# Nanobody variants against competence protein ComFB

The target is competence protein ComFB from Alicyclobacillus.

Target sequence: MLVNVTELLVRHAMSEMEWRRRLPCDCEQCRDDVMALALNQLSPRYVSTDRGEAYVKAQYMNSQLQMDIVRELAVSLQRVANNPRHTGS

Starting nanobody, numbered sequentially along the chain: QVQLVESGGGLVQAGGSLRLSCVVSGSISSTYVMGWYRQAPGKQRELVAAINSDGDTFYVDSVKGRFTISKDNAKKTVYLQMNSLKPEDTADYFCNLGQFIYGFRSVWGQGTQVTVSS

Predicted complex (target, then binder):
Amino acid sequence: MLVNVTELLVRHAMSEMEWRRRLPCDCEQCRDDVMALALNQLSPRYVSTDRGEAYVKAQYMNSQLQMDIVRELAVSLQRVANNPRHTGS
Amino acid sequence: QVQLVESGGGLVQAGGSLRLSCVVSGSISSTYVMGWYRQAPGKQRELVAAINSDGDTFYVDSVKGRFTISKDNAKKTVYLQMNSLKPEDTADYFCNLGQFIYGFRSVWGQGTQVTVSS
Repeated sequence: MLVNVTELLVRHAMSEMEWRRRLPCDCEQCRDDVMALALNQLSPRYVSTDRGEAYVKAQYMNSQLQMDIVRELAVSLQRVANNPRHTGS
Repeated sequence: QVQLVESGGGLVQAGGSLRLSCVVSGSISSTYVMGWYRQAPGKQRELVAAINSDGDTFYVDSVKGRFTISKDNAKKTVYLQMNSLKPEDTADYFCNLGQFIYGFRSVWGQGTQVTVSS
């Protein structure tokens, strides 16, 4: 199975820090907008594995990747919170 | 069992300074990201500044040049020096520790109130 480690780590960090609950619009579209903005500013990291989570242990030691994820999630969350997409706007 | 204790908040006049401290108790990994966040009444909690285990820093635009994040590894403490404070900086300030151990683990402090009067 081909997995993007960066996407997996971003999803996990977003869930653990409860950042999606701090959106003014608590909908799947706003969550996906935050994820898309953040991931498009991060470098993908593909690995081949039988299970998606076993592969990332060496990546957990990468402090620059950790900082990049926190930074881009925080920036993206603020952008969506300031200008959420709503129907009829 | 990691716990974070913030201190240093209070009431200050506009233009003044405060220094926030976040003391970490318990074991932390050799790689981490710590940050200061703030939440004003009726607003979302937002990142203010972050520092990783290598000492790299990040600041949001609204505080660049006024706030400085730093750490003291021997004391297991992260600081936020806040200068040229404005009424808009009034908020609860929270410390966060993020570690990628078996996925991602995050710990928050209880917060410390900063009030900037005009």

All structures and effects on binding reported here come from computation, and none has been measured.

## CDR3 and the target's Leu9–Met17 stretch

Variant 1 carries Gly103Leu + Phe104Met + Arg105Gly. In the starting baseline, Phe104 packs against target His12, Ala13, Glu16 and Met17, and its backbone hydrogen-bonds to His12. Gly103 and Arg105 graze target His12 and Glu16, respectively. Computed binding goes down, and no reliable pose emerges. Losing the ring or crowding the glycine site could each unsettle CDR3.

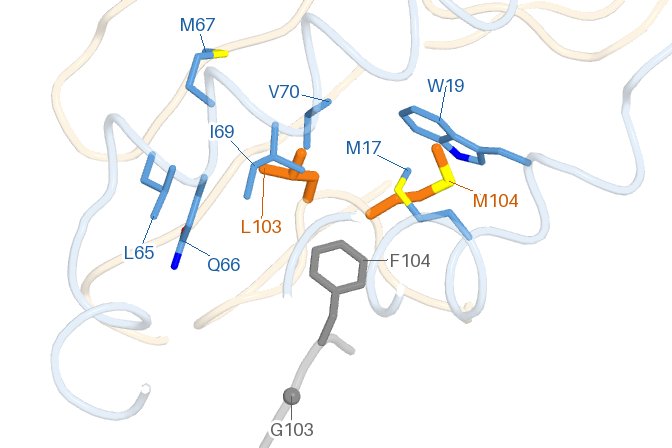
Phe104Met and Gly103Leu overlaid on the baseline pose near target Met17, Trp19 and Gln66, with old side chains gray, new ones orange and target residues blue. Only one of the repeated predictions is pictured each time, with dashes for its possible hydrogen bonds; the description keeps to bonds found in a majority of the models.

Variant 2 is Thr31Lys + Ser53Asn + Phe100Leu. Phe100 rests on target Leu9, Gln66 and Ile69, while Thr31 brushes target Met61 and Gln66, and Ser53 brushes target Ser63. Computed binding drops sharply, leaving the placement uncertain. Leucine may fill this largely nonpolar patch less well, though its effect is not isolated.

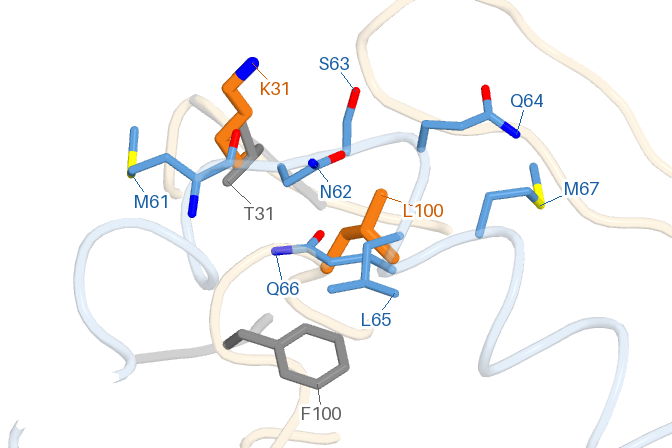
Phe100Leu and Thr31Lys on the baseline pose, with target Met61 through Met67.

Variant 3 combines Asp54Leu + Asn96Leu + Phe100Ser + Tyr102Trp. Besides Phe100, it replaces Asp54, which hydrogen-bonds to target Ser63, and Asn96 and Tyr102, which skim target Met17 and His12. Computed binding goes far down, without a dependable pose. Leucine cannot make the side-chain hydrogen bond and serine offers little nonpolar surface, so both probably cost something.

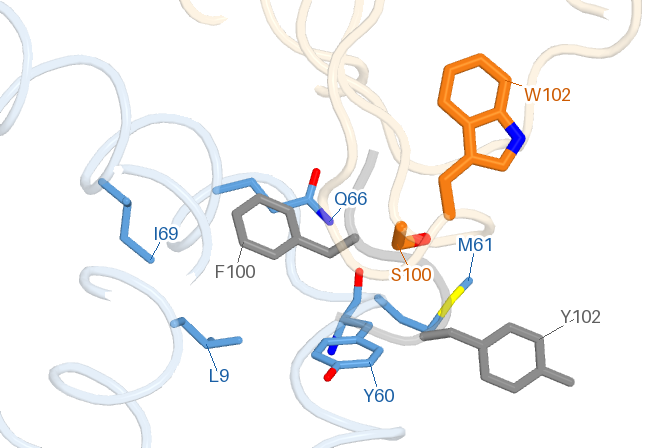
Tyr102Trp and Phe100Ser on the baseline pose, with target Leu9, Tyr60 and Ile69.

## CDR2, CDR3 and the target's Ser63–Arg71 stretch

In variant 4, Asp54Tyr + Phe58Tyr + Gly103Val alters the partner of target Ser63, the ring lying against target Arg71, and the glycine near target His12. The fall in computed binding is large, and the complex is poorly defined. Added bulk at any of these sites may be responsible.

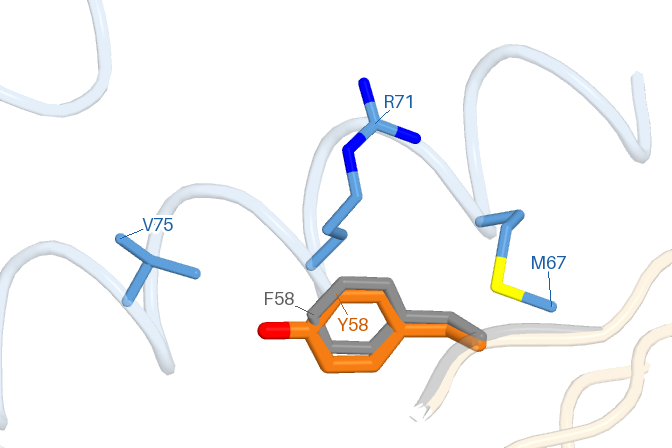
Phe58Tyr on the baseline pose, with target Met67, Arg71 and Val75.

Variant 5 is Thr31Asp + Thr57Val + Phe58Tyr + Phe104Ser. The threonines make only marginal contact, Thr31 with target Met61 and Gln66 and Thr57 with target Met67, whereas the phenylalanines cover target Arg71 and the patch around Ala13. Computed binding goes down, with no trustworthy pose. Serine presumably leaves much of that patch uncovered.

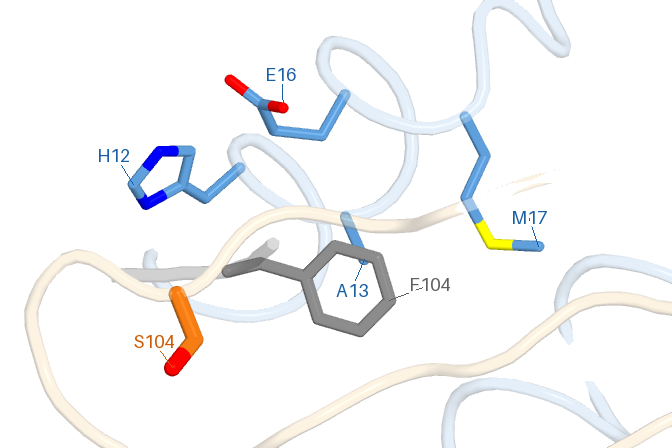
Phe104Ser on the baseline pose, with target His12, Ala13, Glu16 and Met17.

Variant 6, Asn96Trp + Phe100Ile + Gly103Ile + Phe104Met, replaces the CDR3 rings that face target Leu9 and Ala13, along with small residues near target Met17 and His12. Computed binding declines, and the pose is unresolved. The new side chains are all hydrophobic, which suggests that shape matters here as well as nonpolar character.

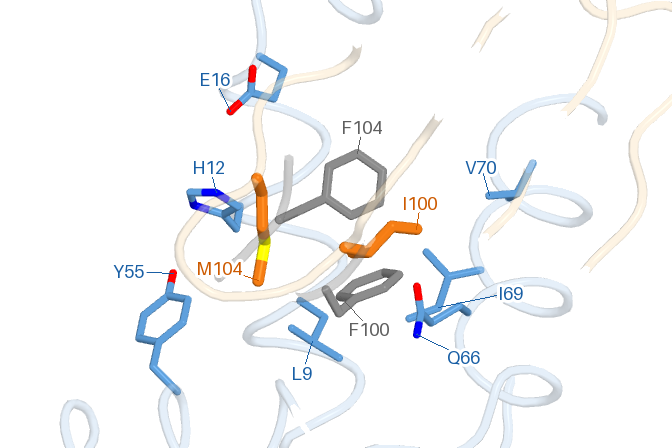
Phe100Ile and Phe104Met with target Leu9, His12, Glu16 and Ile69.

Variant 7 carries Asp56Ser + Gly98Leu + Arg105Glu. Asp56 lightly touches target Gln64 and Met67, Gly98 has no consistent partner, and Arg105 lies just within reach of target Glu16. Computed binding goes down steeply, and the nanobody finds no convincing position. Repulsion between the new Glu105 and target Glu16 is one possible cause.

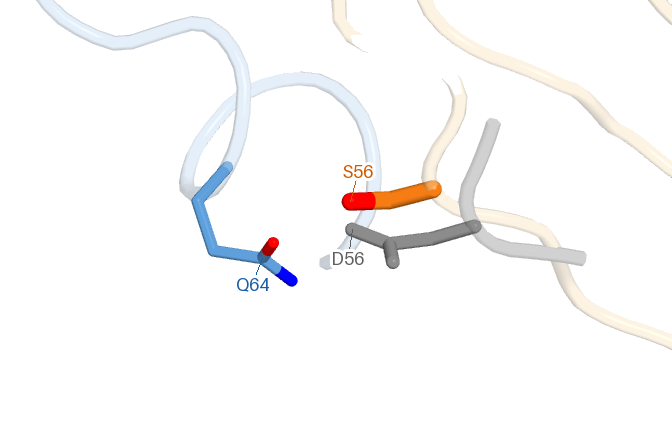
Asp56Ser beside target Gln64.

Variant 8 is Ile51Leu + Phe100Ile + Tyr102Pro. Ile51 and Tyr102 graze target Met67 and His12, and Phe100 sits on target Leu9, Gln66 and Ile69. Computed binding is essentially unchanged, so the baseline stays. The nanobody docks differently, with Leu51 making no steady contact. Ile100 packs against target Leu9, Ala13, Trp19, Tyr60 and Ile69 and forms a backbone hydrogen bond to Trp19, while Pro102 meets target Glu18, Trp19 and Arg22. These contacts seem to compensate for leaving the original pose.

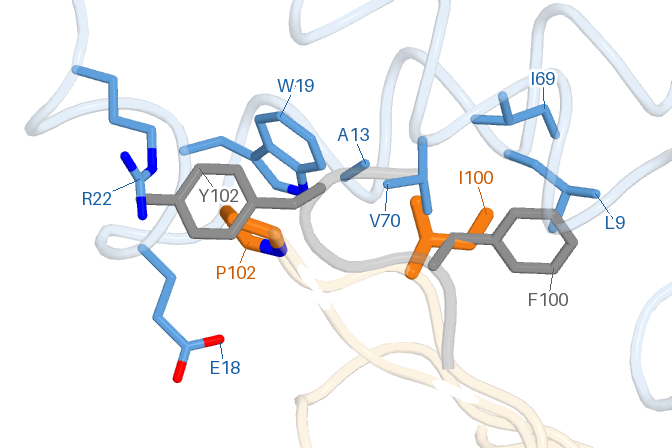
Phe100Ile and Tyr102Pro, with the old binder overlaid on the new pose, near target Leu9, Ala13, Trp19 and Arg22.

Variant 9, Asp54Glu + Phe58Tyr + Tyr102Val, changes the residues facing target Ser63, Arg71 and, more loosely, His12. Computed binding falls a long way, and no pose is well supported. Glutamate keeps the charge but reaches farther, so the bond to Ser63 may depend on length. The recurring Phe58Tyr is an equally plausible cause.

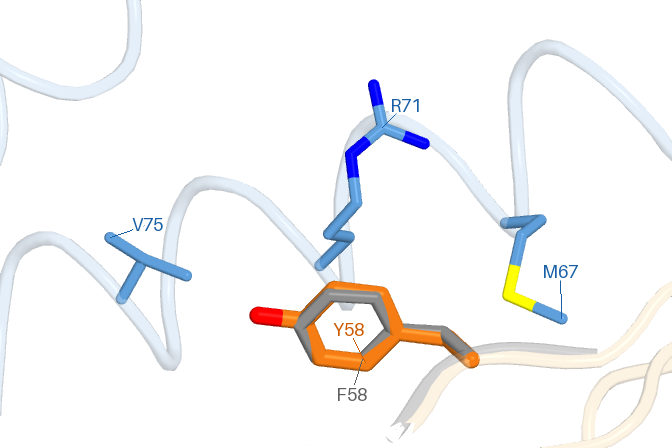
Phe58Tyr on the baseline pose, beside target Arg71, Met67 and Val75.

## The CDR3 flanks and target Glu16

Variant 10 combines Asp56Asn + Gly98Leu + Tyr102Phe + Arg105Gly. Gly98 has no steady contact, and the others only skim the target: Asp56 at Gln64 and Met67, Tyr102 at His12, and Arg105 at Glu16. Computed binding goes up substantially, and all four mutations enter the baseline.

Leu98 now packs against target Glu16. Asn56 and Gly105 remain peripheral, and Phe102 has no consistent partner. Elsewhere in CDR3, Phe104 loses its packing on target Ala13 and Glu16, and the backbone hydrogen bond to target His12 passes from Phe104 to Gln99. Phe100 gains target Ala13, and Ile101 gains target Met61. The gain probably reflects a reseated loop. Gly98Leu and Arg105Gly each appeared in an earlier losing variant, so neither guarantees it.

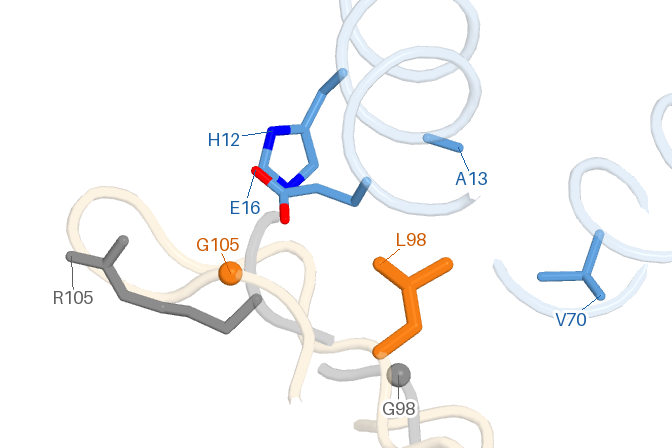
Gly98Leu and Arg105Gly with target His12, Ala13, Glu16 and Val70.

Variant 11 is Phe58Asp + Gln99Glu + Phe100His + Ser106Lys. In the new baseline, Phe58 lies on target Arg71, Gln99 bonds to target His12, Phe100 spans target Leu9, His12, Ala13, Gln66 and Ile69, and Ser106 hydrogen-bonds with target Glu16. Computed binding goes down heavily.

The pose shifts. Asp58 forms a salt bridge with target Arg71 but also approaches the like-charged Asp68. Glu99, His100 and Lys106 keep only glancing contacts, and binder Thr31 and Tyr32 lose their hydrogen bonds to target Gln66. The salt bridge and a new bond from Ser53 to target Ser63 apparently cannot repay these losses.

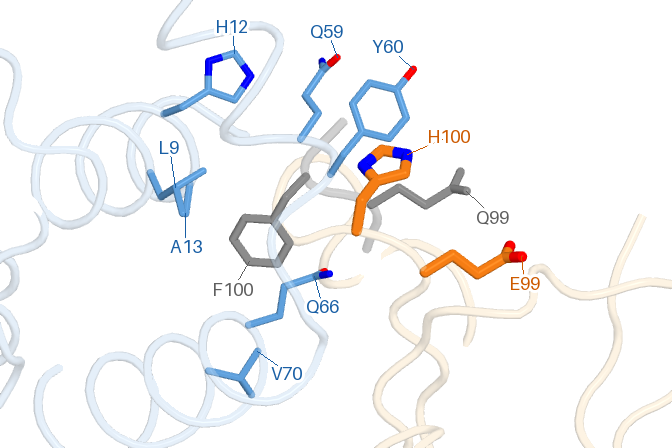
Phe100His and Gln99Glu with target Leu9, His12, Gln59 and Gln66.

## The CDR loops around target Gln66 and Met67

Variant 12 carries Tyr32Phe + Ala50Asp + Asn52Leu + Phe58Tyr. The Tyr32 backbone bonds to target Gln66, and Phe58 contacts target Arg71. Ala50 and Asn52 pack against target Met67, with Asn52 also bonding to the backbone of target Ser63. Computed binding drops markedly, with no credible pose. Placing a charge against methionine and removing the asparagine's hydrogen bond are both likely penalties.

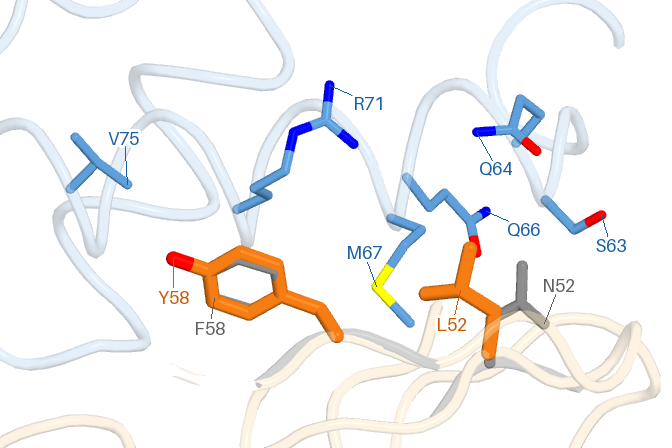
Asn52Leu and Phe58Tyr on the baseline pose, with target Ser63, Met67 and Arg71.

Variant 13, Ala50Thr + Asp54Gly + Phe100Tyr, changes the contacts with target Met67, Ser63 and the Leu9–Ile69 patch. A large decrease in computed binding follows, and the docking is uncertain. Glycine gives up the side-chain bond to Ser63, and the new hydroxyl groups may suit their nonpolar surroundings poorly.

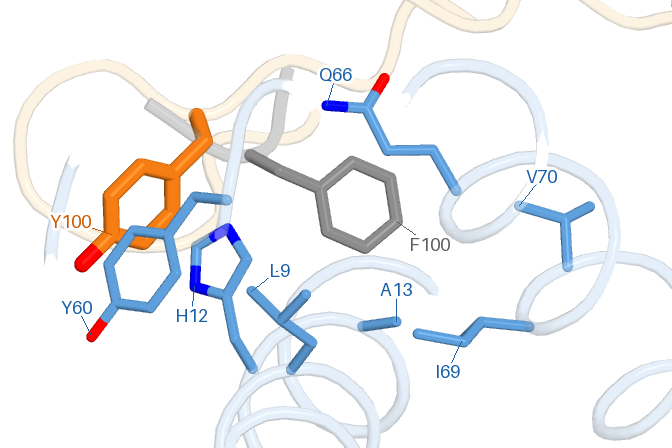
Phe100Tyr on the baseline pose, with target Leu9, Ala13, Gln66 and Ile69.

Variant 14 is Ala50Met + Asp54Tyr + Ile101Leu, at positions that touch target Met67, Ser63 and Met61, respectively. Computed binding goes far down. Met50 reaches target Met67, Val70 and Arg71, but Tyr54 merely packs against Ser63 and Leu101 has no lasting contact. Although Ser53 picks up a bond to target Ser63, CDR1 loses its hydrogen bonds to target Gln66 and its packing on Val70. The larger CDR2 side chains may push CDR1 away.

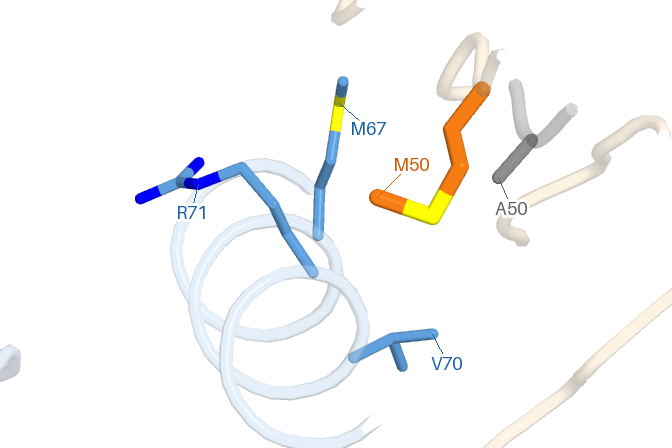
Ala50Met with target Met67, Val70 and Arg71.

Variant 15 combines Thr31Asn + Val33Ile + Ile101Pro. Thr31 bonds to target Gln66 and packs against Met61 and Ser63, Val33 covers target Gln66, Met67 and Val70, and Ile101 touches target Met61. Computed binding goes up, making this the baseline.

Asn31 keeps the hydrogen bond, Ile33 keeps valine's partners, and Pro101 lies against target Gln59. Binder Phe102 gains target His12, while framework Gln44 reaches target Pro24 and Glu46 bonds to target Gln78. The hydrogen bonds from Tyr32, Asn52 and Gln99 disappear. Fuller packing by isoleucine and a loop stiffened by proline could both contribute.

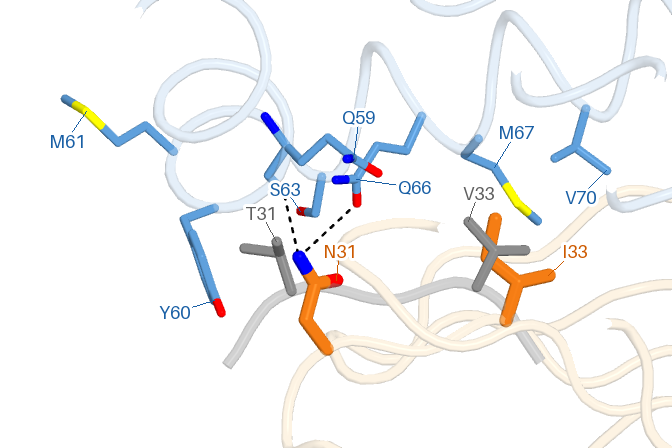
Val33Ile and Thr31Asn with target Met61, Gln66, Met67 and Val70.

Variant 16 carries Phe58Tyr + Gly103Leu + Ser106Gly. Phe58 rests on target Arg71, while the Gly103 backbone and the Ser106 side chain both hydrogen-bond with target Glu16. Computed binding falls sharply, and no dependable pose remains. Leucine may obstruct the loop's close approach, and glycine removes the serine hydroxyl.

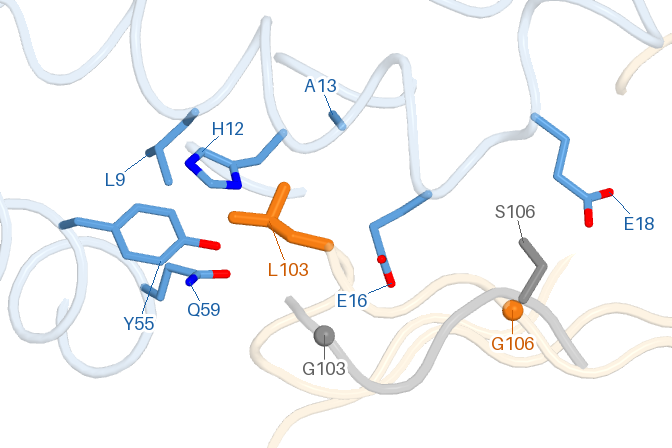
Gly103Leu and Ser106Gly on the baseline pose, with target His12, Glu16 and Glu18.

## The assembled interface

The best design is variant 15, which carries Thr31Asn + Val33Ile + Asp56Asn + Gly98Leu + Ile101Pro + Tyr102Phe + Arg105Gly. Its computed binding is far above that of the starting nanobody, and its interface is predicted with confidence.

Final sequence: QVQLVESGGGLVQAGGSLRLSCVVSGSISSNYIMGWYRQAPGKQRELVAAINSDGNTFYVDSVKGRFTISKDNAKKTVYLQMNSLKPEDTADYFCNLLQFPFGFGSVWGQGTQVTVSS

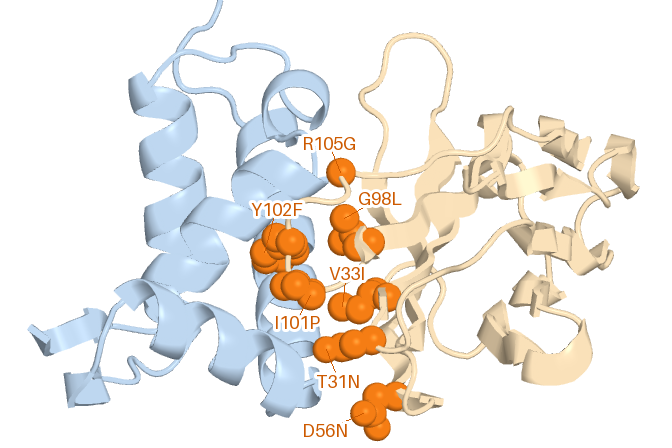
The whole final complex, with the target pale blue, the binder pale orange and the side chains that differ from the start as orange spheres.

The predictions favor a CDR3 that wraps closely around target Glu16, with Leu98 packing against it, glycines at 103 and 105 offering backbone hydrogen bonds, and Ser106 supplying a hydroxyl. Nonpolar rings suit the neighboring surface: Phe100 on target Gln66, Pro101 on target Gln59, and Phe102 on target His12, Ala13, Glu16 and Gln59.

Along the target's Ser63–Arg71 stretch, the models favor a branched hydrophobic residue at binder position 33, a small one at 50 and phenylalanine at 58. Short polar side chains at 31 and 54 hydrogen-bond to target Gln66 and Ser63. The framework extends the interface, with residues 44 to 47 meeting target Arg22–Pro24, Ala74 and Gln78, and Trp108 bonding to target Glu18.

Computed binding goes down in every variant that replaces Asp54 or Phe58, even conservatively, or that enlarges Ala50 or Gly103, and no replacement of Phe100 accompanies a gain. Because the mutations always come in groups, these patterns do not establish individual effects. Taken together, the predictions argue against bulk at binder positions 50 and 103, polar groups at 58 and 100, and giving up the short hydrogen-bonding side chain at 54.